# Reading a Nanobody Interface on a DUF721 Domain

This site asks a binder to do two jobs at once. Part of it is greasy and aromatic, which rewards snug, nonpolar side chains. Right beside that lies a cluster of acids with an arginine among them, so a charge that suits one neighbor may repel the next.

The target is a bacterial DUF721 domain-containing protein, and the binder is a nanobody, a single antibody domain that usually makes contact through three loops, CDR1 to CDR3. All structures and binding effects here were predicted by computer models, not measured.

Target sequence: MQPLRQGDILKRLRHAGIAGPVQASLVLDAFRLYVRSEFPEVTADECEPLFVRGTVLVVRSTNPALMQRLRDQEADITDYINRACGGQVERLQFRAN

Starting nanobody: QVQLVESGGGLVQAGDSLTLSCAASGRLFINSVLGWFRQHPGKEREFVASIDAVNSSTYYADSVKGRFTISRDDVKNMVYLQMNSLKPEDTAVYYCAAQRGRREYTSAERVDYWGQGTQVTVSS

This is the structural model for those sequences.
């Protein structure tokens, strides 16, 4: 499956995120778009958002250097996601599987 | 590397309208705010207007609110500033600006990329 381009994601988010509950799939898509744009050499095998639990986005990653870079950008990532789809993501949590 | 190129400046009379354009080339941060600042002679650059590239929210300095409108064409990578009811105090060099994230976007020190500037002169 091809990742969505920023323009496609933004159109979907604008149409879907007006007044209803934020769907977890939109949060995952926003995270994927962020990573594709800011870390273009990273593959899906190295980093994949899994699910949202409360205010935590759980991310699978097996690359420690990437995990540290994502932790360093956590505020920017969560800000982007919440601006893009109206969510309430406050933190990232990483796991290997 | 991002390049910003302004156009549309010129000499007009008080009460006139003018549209500034900014062409962005290169890869902007996905979490970007785009906008306009202006610099009056002998003064520091001051915030005019901004548009959030993620959700299209707009913000304006009080001095231009109701007269200026910022907009964006994300297919063409263009940012526009429609300036209506121009006054002599609007005379300045106008700069297109881009910055990452939701950091303070009314502060020139937070801007990551600047255009070269375009002169707007409003005679009375």
């Amino acid at each position: 499956m091809q990742p969505l381009r920023q323009g496609d994601i933004l159109k979907r988010l604008r149409h879907a995120g007006i007044a209803g509950p934020v769907q977890a799939s939109l949060v995952l898509d926003a995270f994927r778009l962020y990573v594709r744009s800011e870390f273009p050499e990273v593959t899906a095998d190295e980093c994949e958002p899994l699910f949202v639990r409360g205010t935590v986005l759980v991310v699978r990653s097996t690359n420690p250097a990437l995990m540290q870079r994502l932790r360093d950008q956590e505020a920017d990532i969560t800000d982007y996601i919440n601006r893009a789809c109206g969510g309430q993501v406050e933190r990232l949590q990483f796991r290997a599987n | 590397q991002v390049q910003l190129v302004e156009s549309g400046g010129g000499l007009v009379q008080a009460g006139d309208s003018l549209t500034l354009s900014c062409a962005a080339s290169g890869r902007l941060f996905i979490n970007s705010v785009l906008g306009w600042f202006r610099q009056h002679p002998g003064k520091e650059r001051e915030f005019v207007a901004s548009i959030d590239a993620v959700n299209s929210s707009t913000y304006y300095a009080d001095s231009v609110k109701g007269r200026f409108t910022i907009s964006r064409d994300d297919v063409k990578n263009m940012v526009y500033l429609q300036m209506n009811s121009l006054k002599p105090e609007d005379t300045a060099v106008y700069y297109c600006a881009a910055q990452r994230g939701r950091r303070e976007y009314t502060s020139a020190e937070r801007v990551d990329y600047w255009g070269q500037g375009t002169q707007v002169t409003v005679s009375s």

Residues are numbered sequentially along each chain, not by an antibody scheme.

## The starting loops and the surface they face

On the target, L33, Y34 and Y80 supply the greasy surface, E38, D76 and D79 the acids, and R83 the positive charge. In the starting model, binder I30 (CDR1) packed against L33, Y34, S37, E38 and Y80, and its backbone hydrogen-bonded to E38. Its neighbor N31 hydrogen-bonded to D76, D79 and R83. In CDR2, D52 formed a salt bridge with R83, while V54 packed on Y80, R83 and A84. In CDR3, R100 paired with E38 and D76, and R102 lay against R83 despite their like charges.

Each variant below was built on the parent, meaning the best design at that point.

## CDR2 and CDR3 around R83 and D76

The first variant joined a CDR2 mutation to a CDR3 one: V54L+R100Y. Grafting the pair onto the parent was predicted to loosen its grip severely, and the parent stayed. V54 had packed on target Y80, R83 and A84, and R100 had paired with E38 and D76. The variant gave no interface the model could trust. Tyrosine cannot replace arginine's positive charge, a likely problem beside two acids, but the pair leaves the blame unassigned.

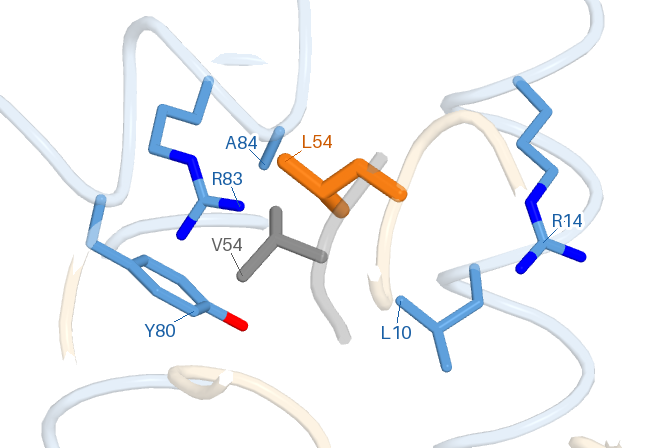
Close-up of V54L, with the old side chain in gray, the new one in orange and target residues including Y80, R83 and A84 in blue. In every panel, a dashed line is a polar contact in that particular model; some don't hold up in repeat predictions, and the text doesn't count them.

Next came D52V+G101P, again spanning CDR2 and CDR3. With both in the sequence, affinity was predicted to be far lower, so neither was kept. D52 had formed a salt bridge with target R83, while G101 only grazed D76 and R83. No dependable pose emerged. Valine has no charge to offer R83, which may have hurt, though the proline could also have contributed.

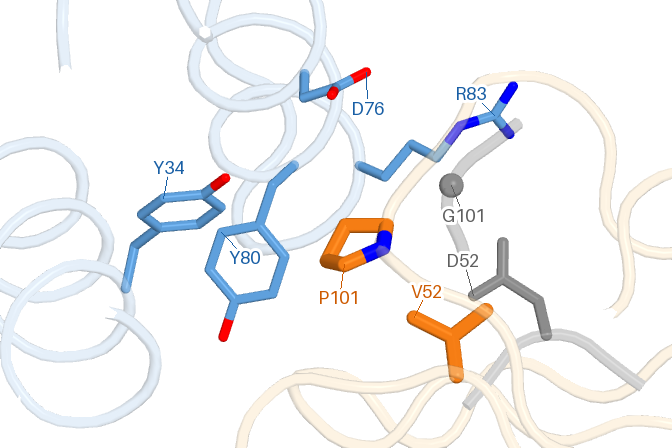
Close-up of D52V and G101P, with target residues Y34, D76, Y80 and R83.

R102T changed a single CDR3 residue. In this variant, recognition of the target was predicted to be essentially intact, and the parent was retained. R102 had packed on target R83, and T102 made only faint contact with D79 and R83. The lost packing may have been offset by removing one of two like charges.

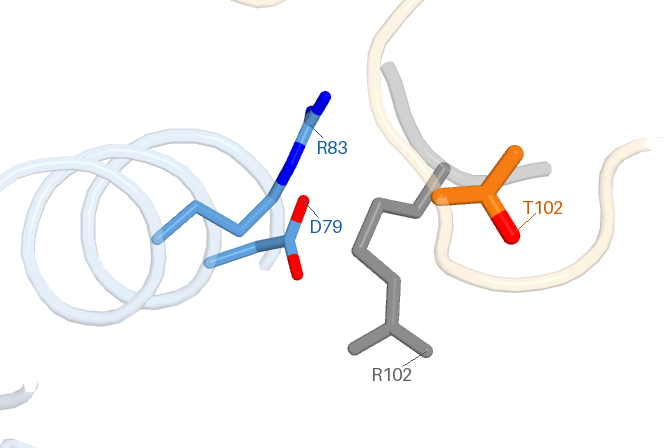
Close-up of R102T, with target residues D79 and R83.

## CDR1 beside Y34, S37 and E38

R27G stripped the side chain from a CDR1 arginine. The mutation was predicted to loosen the parent's grip greatly, and it was dropped. R27 had made only slight contact with target S37, yet the variant had no reliable pose. That contact is too small to explain so large a drop; losing a positive charge near E38 may be part of it.

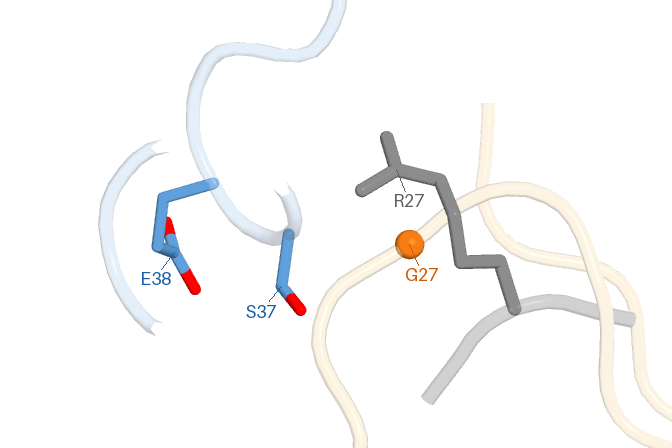
Close-up of R27G, with target residues S37 and E38.

I30S came next, in the same loop. Once it was in the sequence, affinity was predicted to be far lower, and the parent was unchanged. I30 had packed across L33, Y34, S37, E38 and Y80 of the target; with serine, the model could not settle on an interface. Serine is smaller and polar, so it probably could not fill that greasy contact.

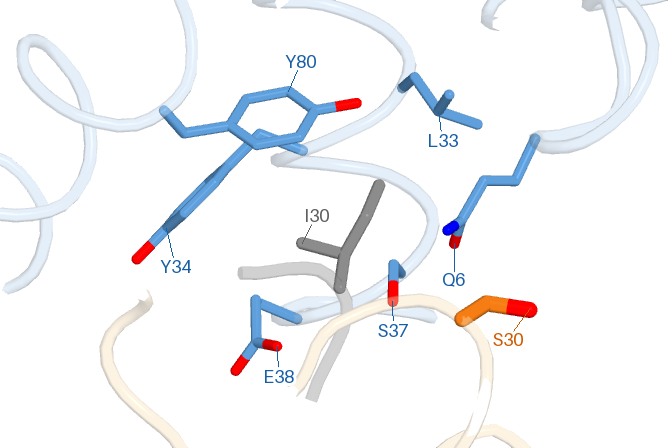
Close-up of I30S, laid onto the parent's pose, with target residues including L33, Y34, E38 and Y80.

F29Y+D52G paired a CDR1 mutation with one in CDR2. In this variant, recognition was predicted to be much poorer, and neither mutation was carried forward. F29 had just brushed target E38, whereas D52 had held its salt bridge with R83. The new interface could not be placed with confidence. Glycine has no side chain to pair with R83, a plausible cause, but F29Y was not tested apart from it.

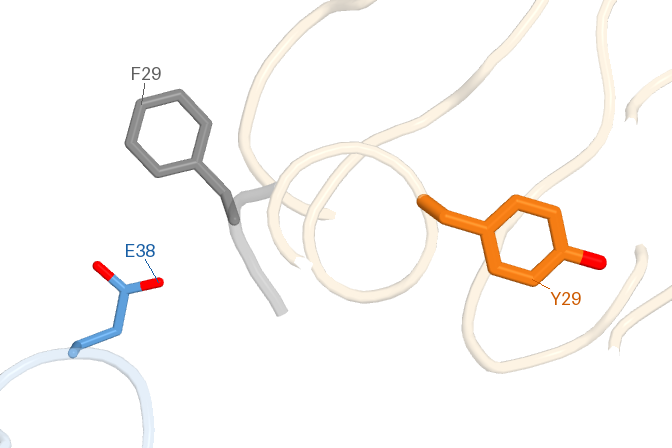
Close-up of F29Y, laid onto the parent's pose, with target residue E38.

R27Q+N31E altered two CDR1 positions. Together they were predicted to weaken the parent's hold drastically, and the parent stayed. R27 had lightly touched target S37, while N31 had hydrogen-bonded to D76, D79 and R83 and packed on D76 and Y80. No credible pose replaced these contacts. The pair removes a positive charge and adds a negative one near acids, so repulsion is a reasonable suspect, without showing which mutation mattered more.

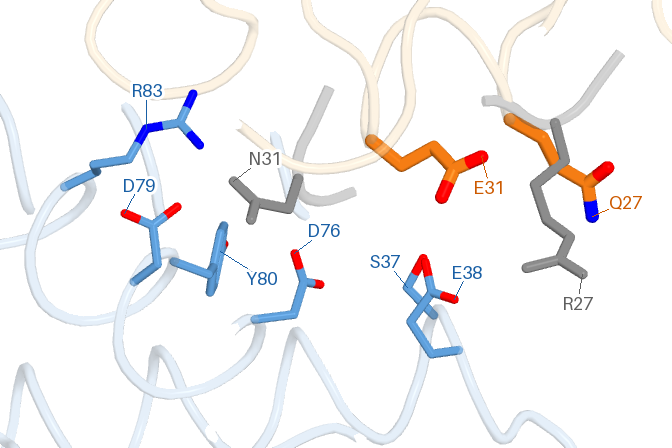
Close-up of R27Q and N31E, laid onto the parent's pose, with target residues including S37, E38, D76, D79 and R83.

F29P put a proline into CDR1. With it in place, affinity was predicted to be higher, and F29P became part of the parent. Both F29 and P29 made only marginal contact with target E38, so the listed contacts do not explain the gain.

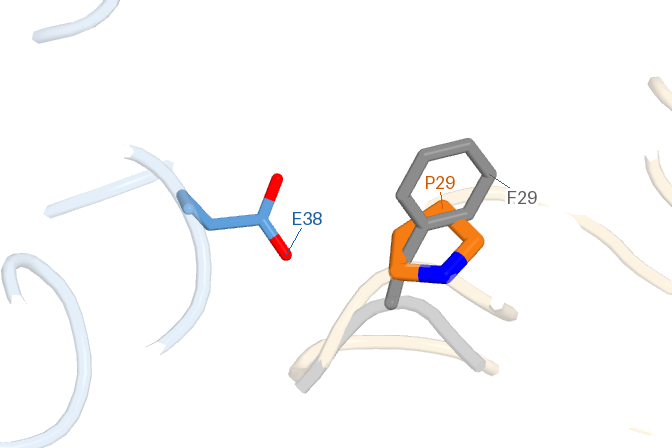
Close-up of F29P, with target residue E38.

I30V trimmed the CDR1 isoleucine slightly. In this variant, recognition was predicted to be about as good as before, and the parent kept I30. Both side chains packed on target Y34, S37, E38 and Y80, and the backbone hydrogen bond to E38 remained. Valine is nearly as large and just as nonpolar, which probably explains the tie.

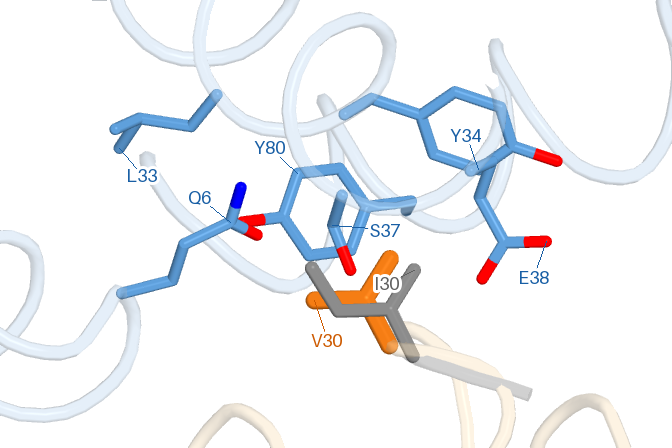
Close-up of I30V, with target residues including L33, Y34, S37, E38 and Y80.

## Charges and bulk across the three loops

D52R+R102K returned to CDR2 and CDR3. Grafting both onto the parent was predicted to loosen its grip sharply, and both were discarded. D52 had paired with target R83; R102, in the current parent, had paired with D76 and packed on A75. The variant produced no convincing interface. D52R sets a positive charge where a negative one had met R83, so repulsion may be to blame, although R102K was not separated from it.

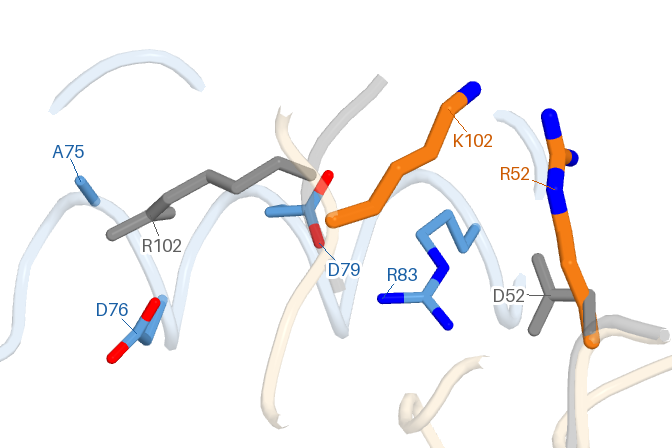
Close-up of D52R and R102K, laid onto the parent's pose, with target residues A75, D76, D79 and R83.

R27N placed a shorter, uncharged side chain in CDR1. With this mutation, affinity was predicted to be lower, and the parent stood. R27's light touch on target S37 disappeared, and elsewhere binder R100 lost its salt bridge with D76. That lost ion pair is the likelier cost, since N27 itself had no steady contact.

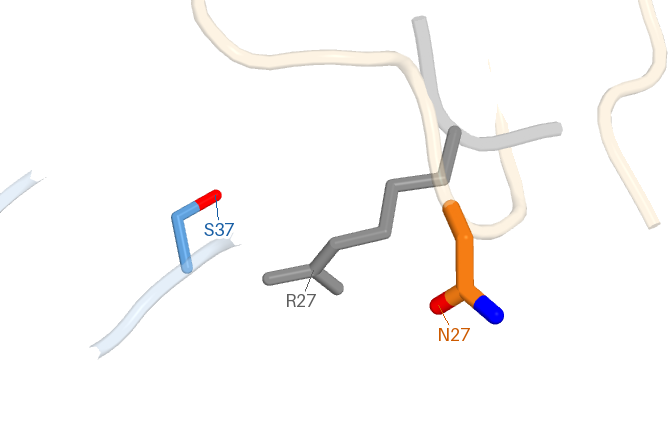
Close-up of R27N, with target residue S37.

R102Y+E104D changed two CDR3 positions. In this variant, recognition was predicted to be better, and both mutations joined the parent. R102 had paired with target D76 and packed on A75; Y102 instead packed on R83. Residue 104 had no steady contact before or after, and its negative charge was kept. An aromatic ring can pack well against arginine, which may have helped, but the gain belongs to the pair.

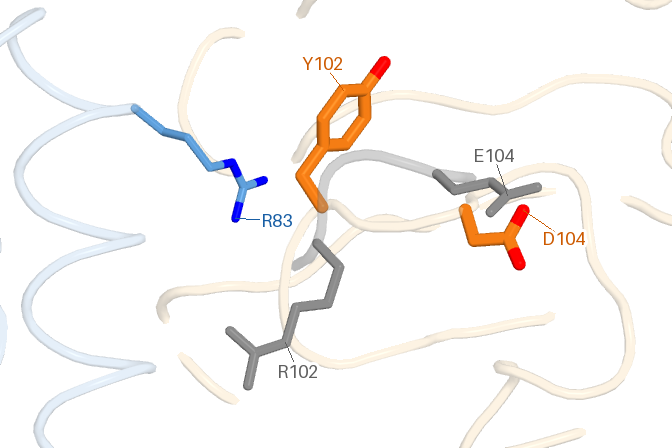
Close-up of R102Y and E104D, with the old binder laid onto the new pose and target residue R83.

A53F introduced a large aromatic side chain in CDR2. It was predicted to loosen the parent's grip, and it was not kept. Neither A53 nor F53 held a steady target contact, but the pose shifted, and binder N31 lost its hydrogen bonds to D76 and D79 and its packing on D76. The added bulk may have forced that shift.

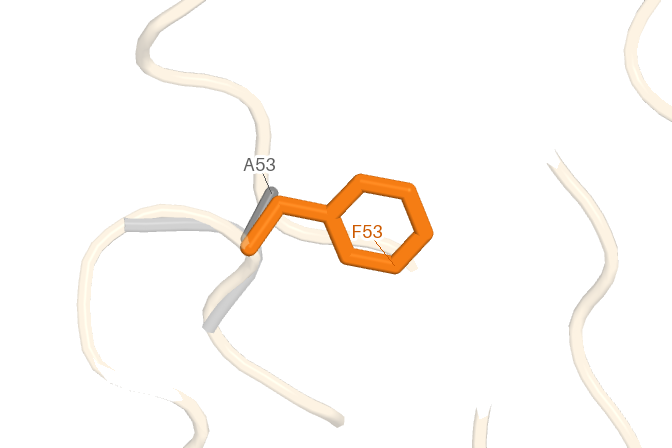
Close-up of A53F, with the old binder laid onto the new pose and no target residue near enough to be drawn.

## CDR1 and CDR3 over D76, D79 and Y80

N31Y enlarged a CDR1 residue. Once it was in the sequence, affinity was predicted to be far lower, and N31 was retained. The asparagine had hydrogen-bonded to target D76, D79 and R83 while packing on D76 and Y80; the tyrosine variant had no pose worth trusting. Tyrosine is much larger, so it may not fit where the compact, polar asparagine did.

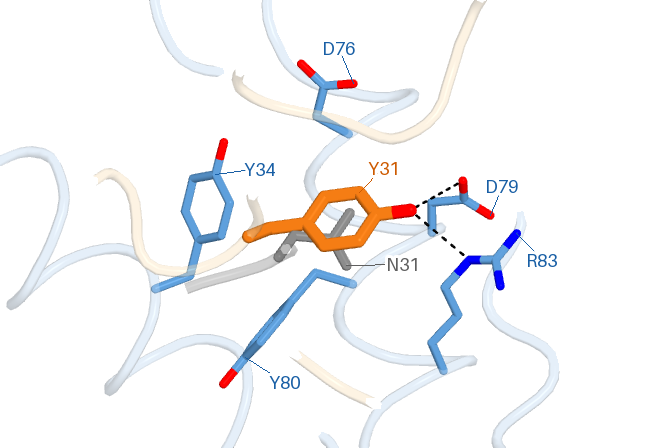
Close-up of N31Y, with target residues Y34, D76, D79, Y80 and R83.

R110N replaced a charged CDR3 residue with a neutral one. In this variant, recognition was predicted to be better, and the mutation was added to the parent. Residue 110 had no steady target contact in either design. Binder Y102, however, gained packing on D76 and a backbone hydrogen bond to D79. Those new contacts may account for the gain, though why R110N brought them about is not clear.

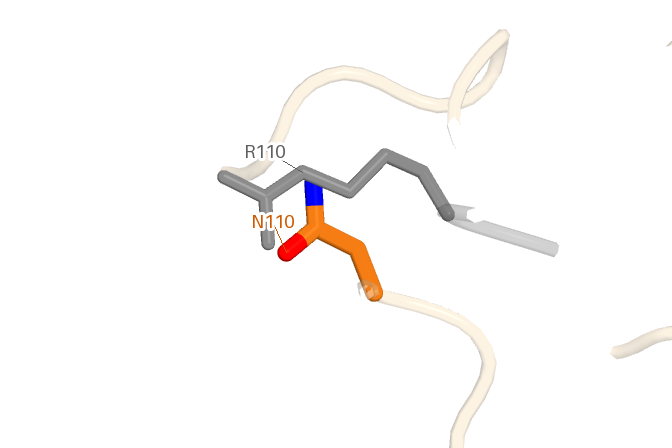
Close-up of R110N, with no target residue near enough to be drawn.

I30E+Y102E put an acid into both CDR1 and CDR3. The pair was predicted to loosen the parent's grip profoundly, and the parent was unchanged. I30 had covered target L33, Y34, S37, E38 and Y80, and Y102 had packed on A75, D76 and D79. The model found no secure interface. Two new negative charges near E38, D76 and D79 would be expected to repel, but their separate costs are unknown.

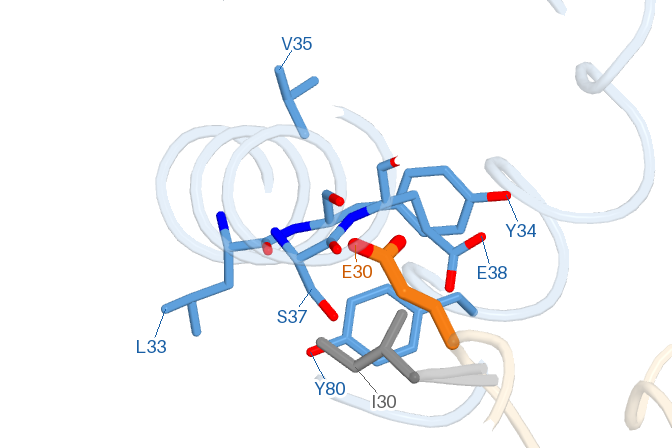
Close-up of I30E, laid onto the parent's pose, with target residues including L33, Y34, E38 and Y80.

P29L exchanged the CDR1 proline for leucine. With it in the sequence, affinity was predicted to be far lower, and P29 stayed. Residue 29 still only skimmed target E38. Binder R27 gained a hydrogen bond to E38's backbone and packing on E38, and R100 gained a hydrogen bond to Y34, but Y102 lost its packing on A75, D76 and D79. Losing that aromatic packing may have outweighed the gains.

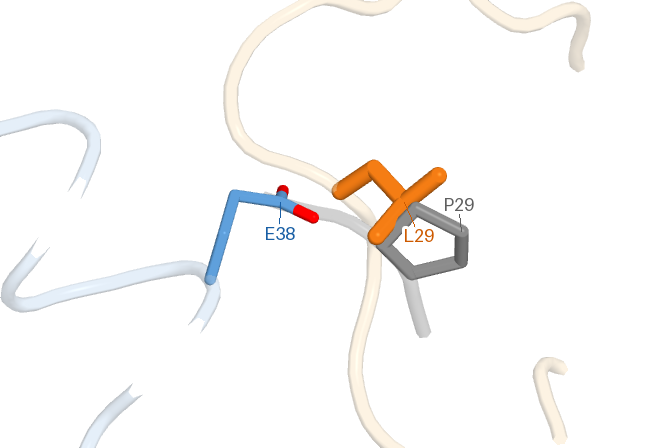
Close-up of P29L, with target residue E38.

S32T+Y102I combined a small CDR1 change with a larger one in CDR3. In this variant, recognition was predicted to be poorer, and neither mutation was adopted. Residue 32 kept its faint contact with target R83. Y102 had packed on A75, D76 and D79 and hydrogen-bonded to D79 through its backbone, whereas I102 packed only on R83. The lost contacts at 102 offer a likely reason, although the two changes were made together.

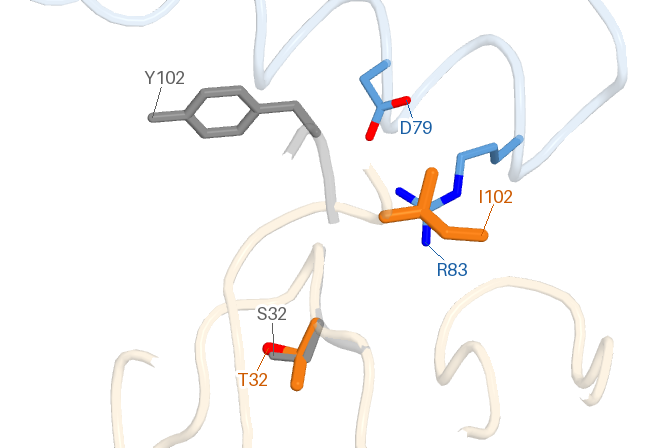
Close-up of S32T and Y102I, with the old binder laid onto the new pose and target residues D79 and R83.

Y102R put arginine at the same CDR3 position. It was predicted to loosen the parent's grip greatly, and Y102 was kept. R102 formed a salt bridge with target D79 but also sat near the like-charged R83, and Y102's packing on A75 and D76 was gone. Binder N31 gained a backbone hydrogen bond to R83 yet lost its hydrogen bonds to and packing on D76. The new ion pair apparently did not repay these losses.

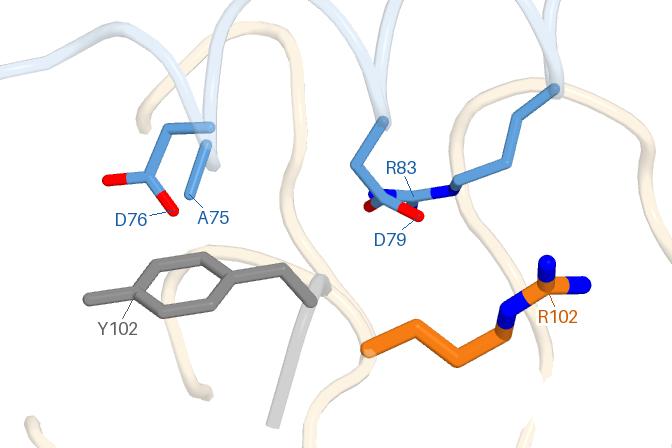
Close-up of Y102R, with target residues A75, D76, D79 and R83.

## The assembled interface

The best design overall carries F29P, R102Y, E104D and R110N. It was predicted to bind far better than the starting nanobody, with moderate confidence in its modelled interface.

Final nanobody: QVQLVESGGGLVQAGDSLTLSCAASGRLPINSVLGWFRQHPGKEREFVASIDAVNSSTYYADSVKGRFTISRDDVKNMVYLQMNSLKPEDTAVYYCAAQRGYRDYTSAENVDYWGQGTQVTVSS

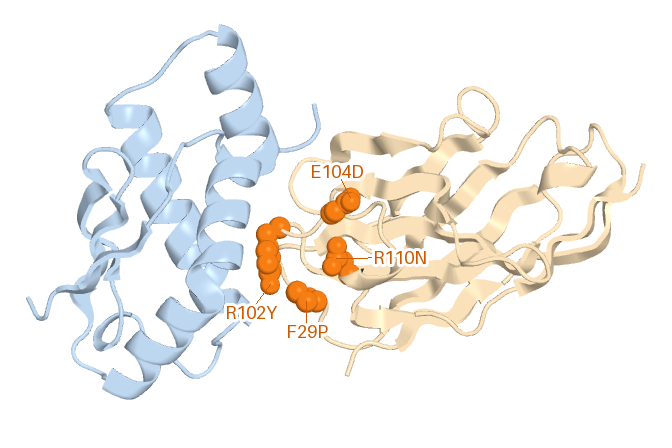
The whole final complex, with the target in pale blue, the binder in pale orange and the side chains that differ from the start as orange spheres.

## What this site asks of a binder

The predictions favor a compact, nonpolar side chain at 30, set against L33, Y34 and Y80: isoleucine and valine were about equal, while serine did badly. At 31 they favor asparagine, which hydrogen-bonds to D76, D79 and R83; tyrosine alone fared badly, as did glutamate alongside R27Q.

Positive charge appears useful at 27, where neither glycine nor asparagine held up, and probably at 100, facing E38 and D76, though R100 was replaced only together with V54. An acid at 52 suits R83, but every replacement there came with a second mutation. V54 packs on Y80, R83 and A84, and was likewise never tested alone.

At 102, tyrosine is favored in the final setting, packing on A75, D76 and D79. Arginine there was clearly worse, even though it had served in the starting design, so the best choice depends on the surrounding sequence. Proline at 29 was favored over both phenylalanine and leucine, for reasons its own contacts do not show.

The predictions advise against polar replacements at 30, bulk at 31 or 53, and loss of charge at 27. Added acids near E38, D76 and D79, or a positive charge at 52 facing R83, also look risky, though those were tried only in pairs. Finally, R110N is a reminder that a residue without target contacts can still matter to the predicted result.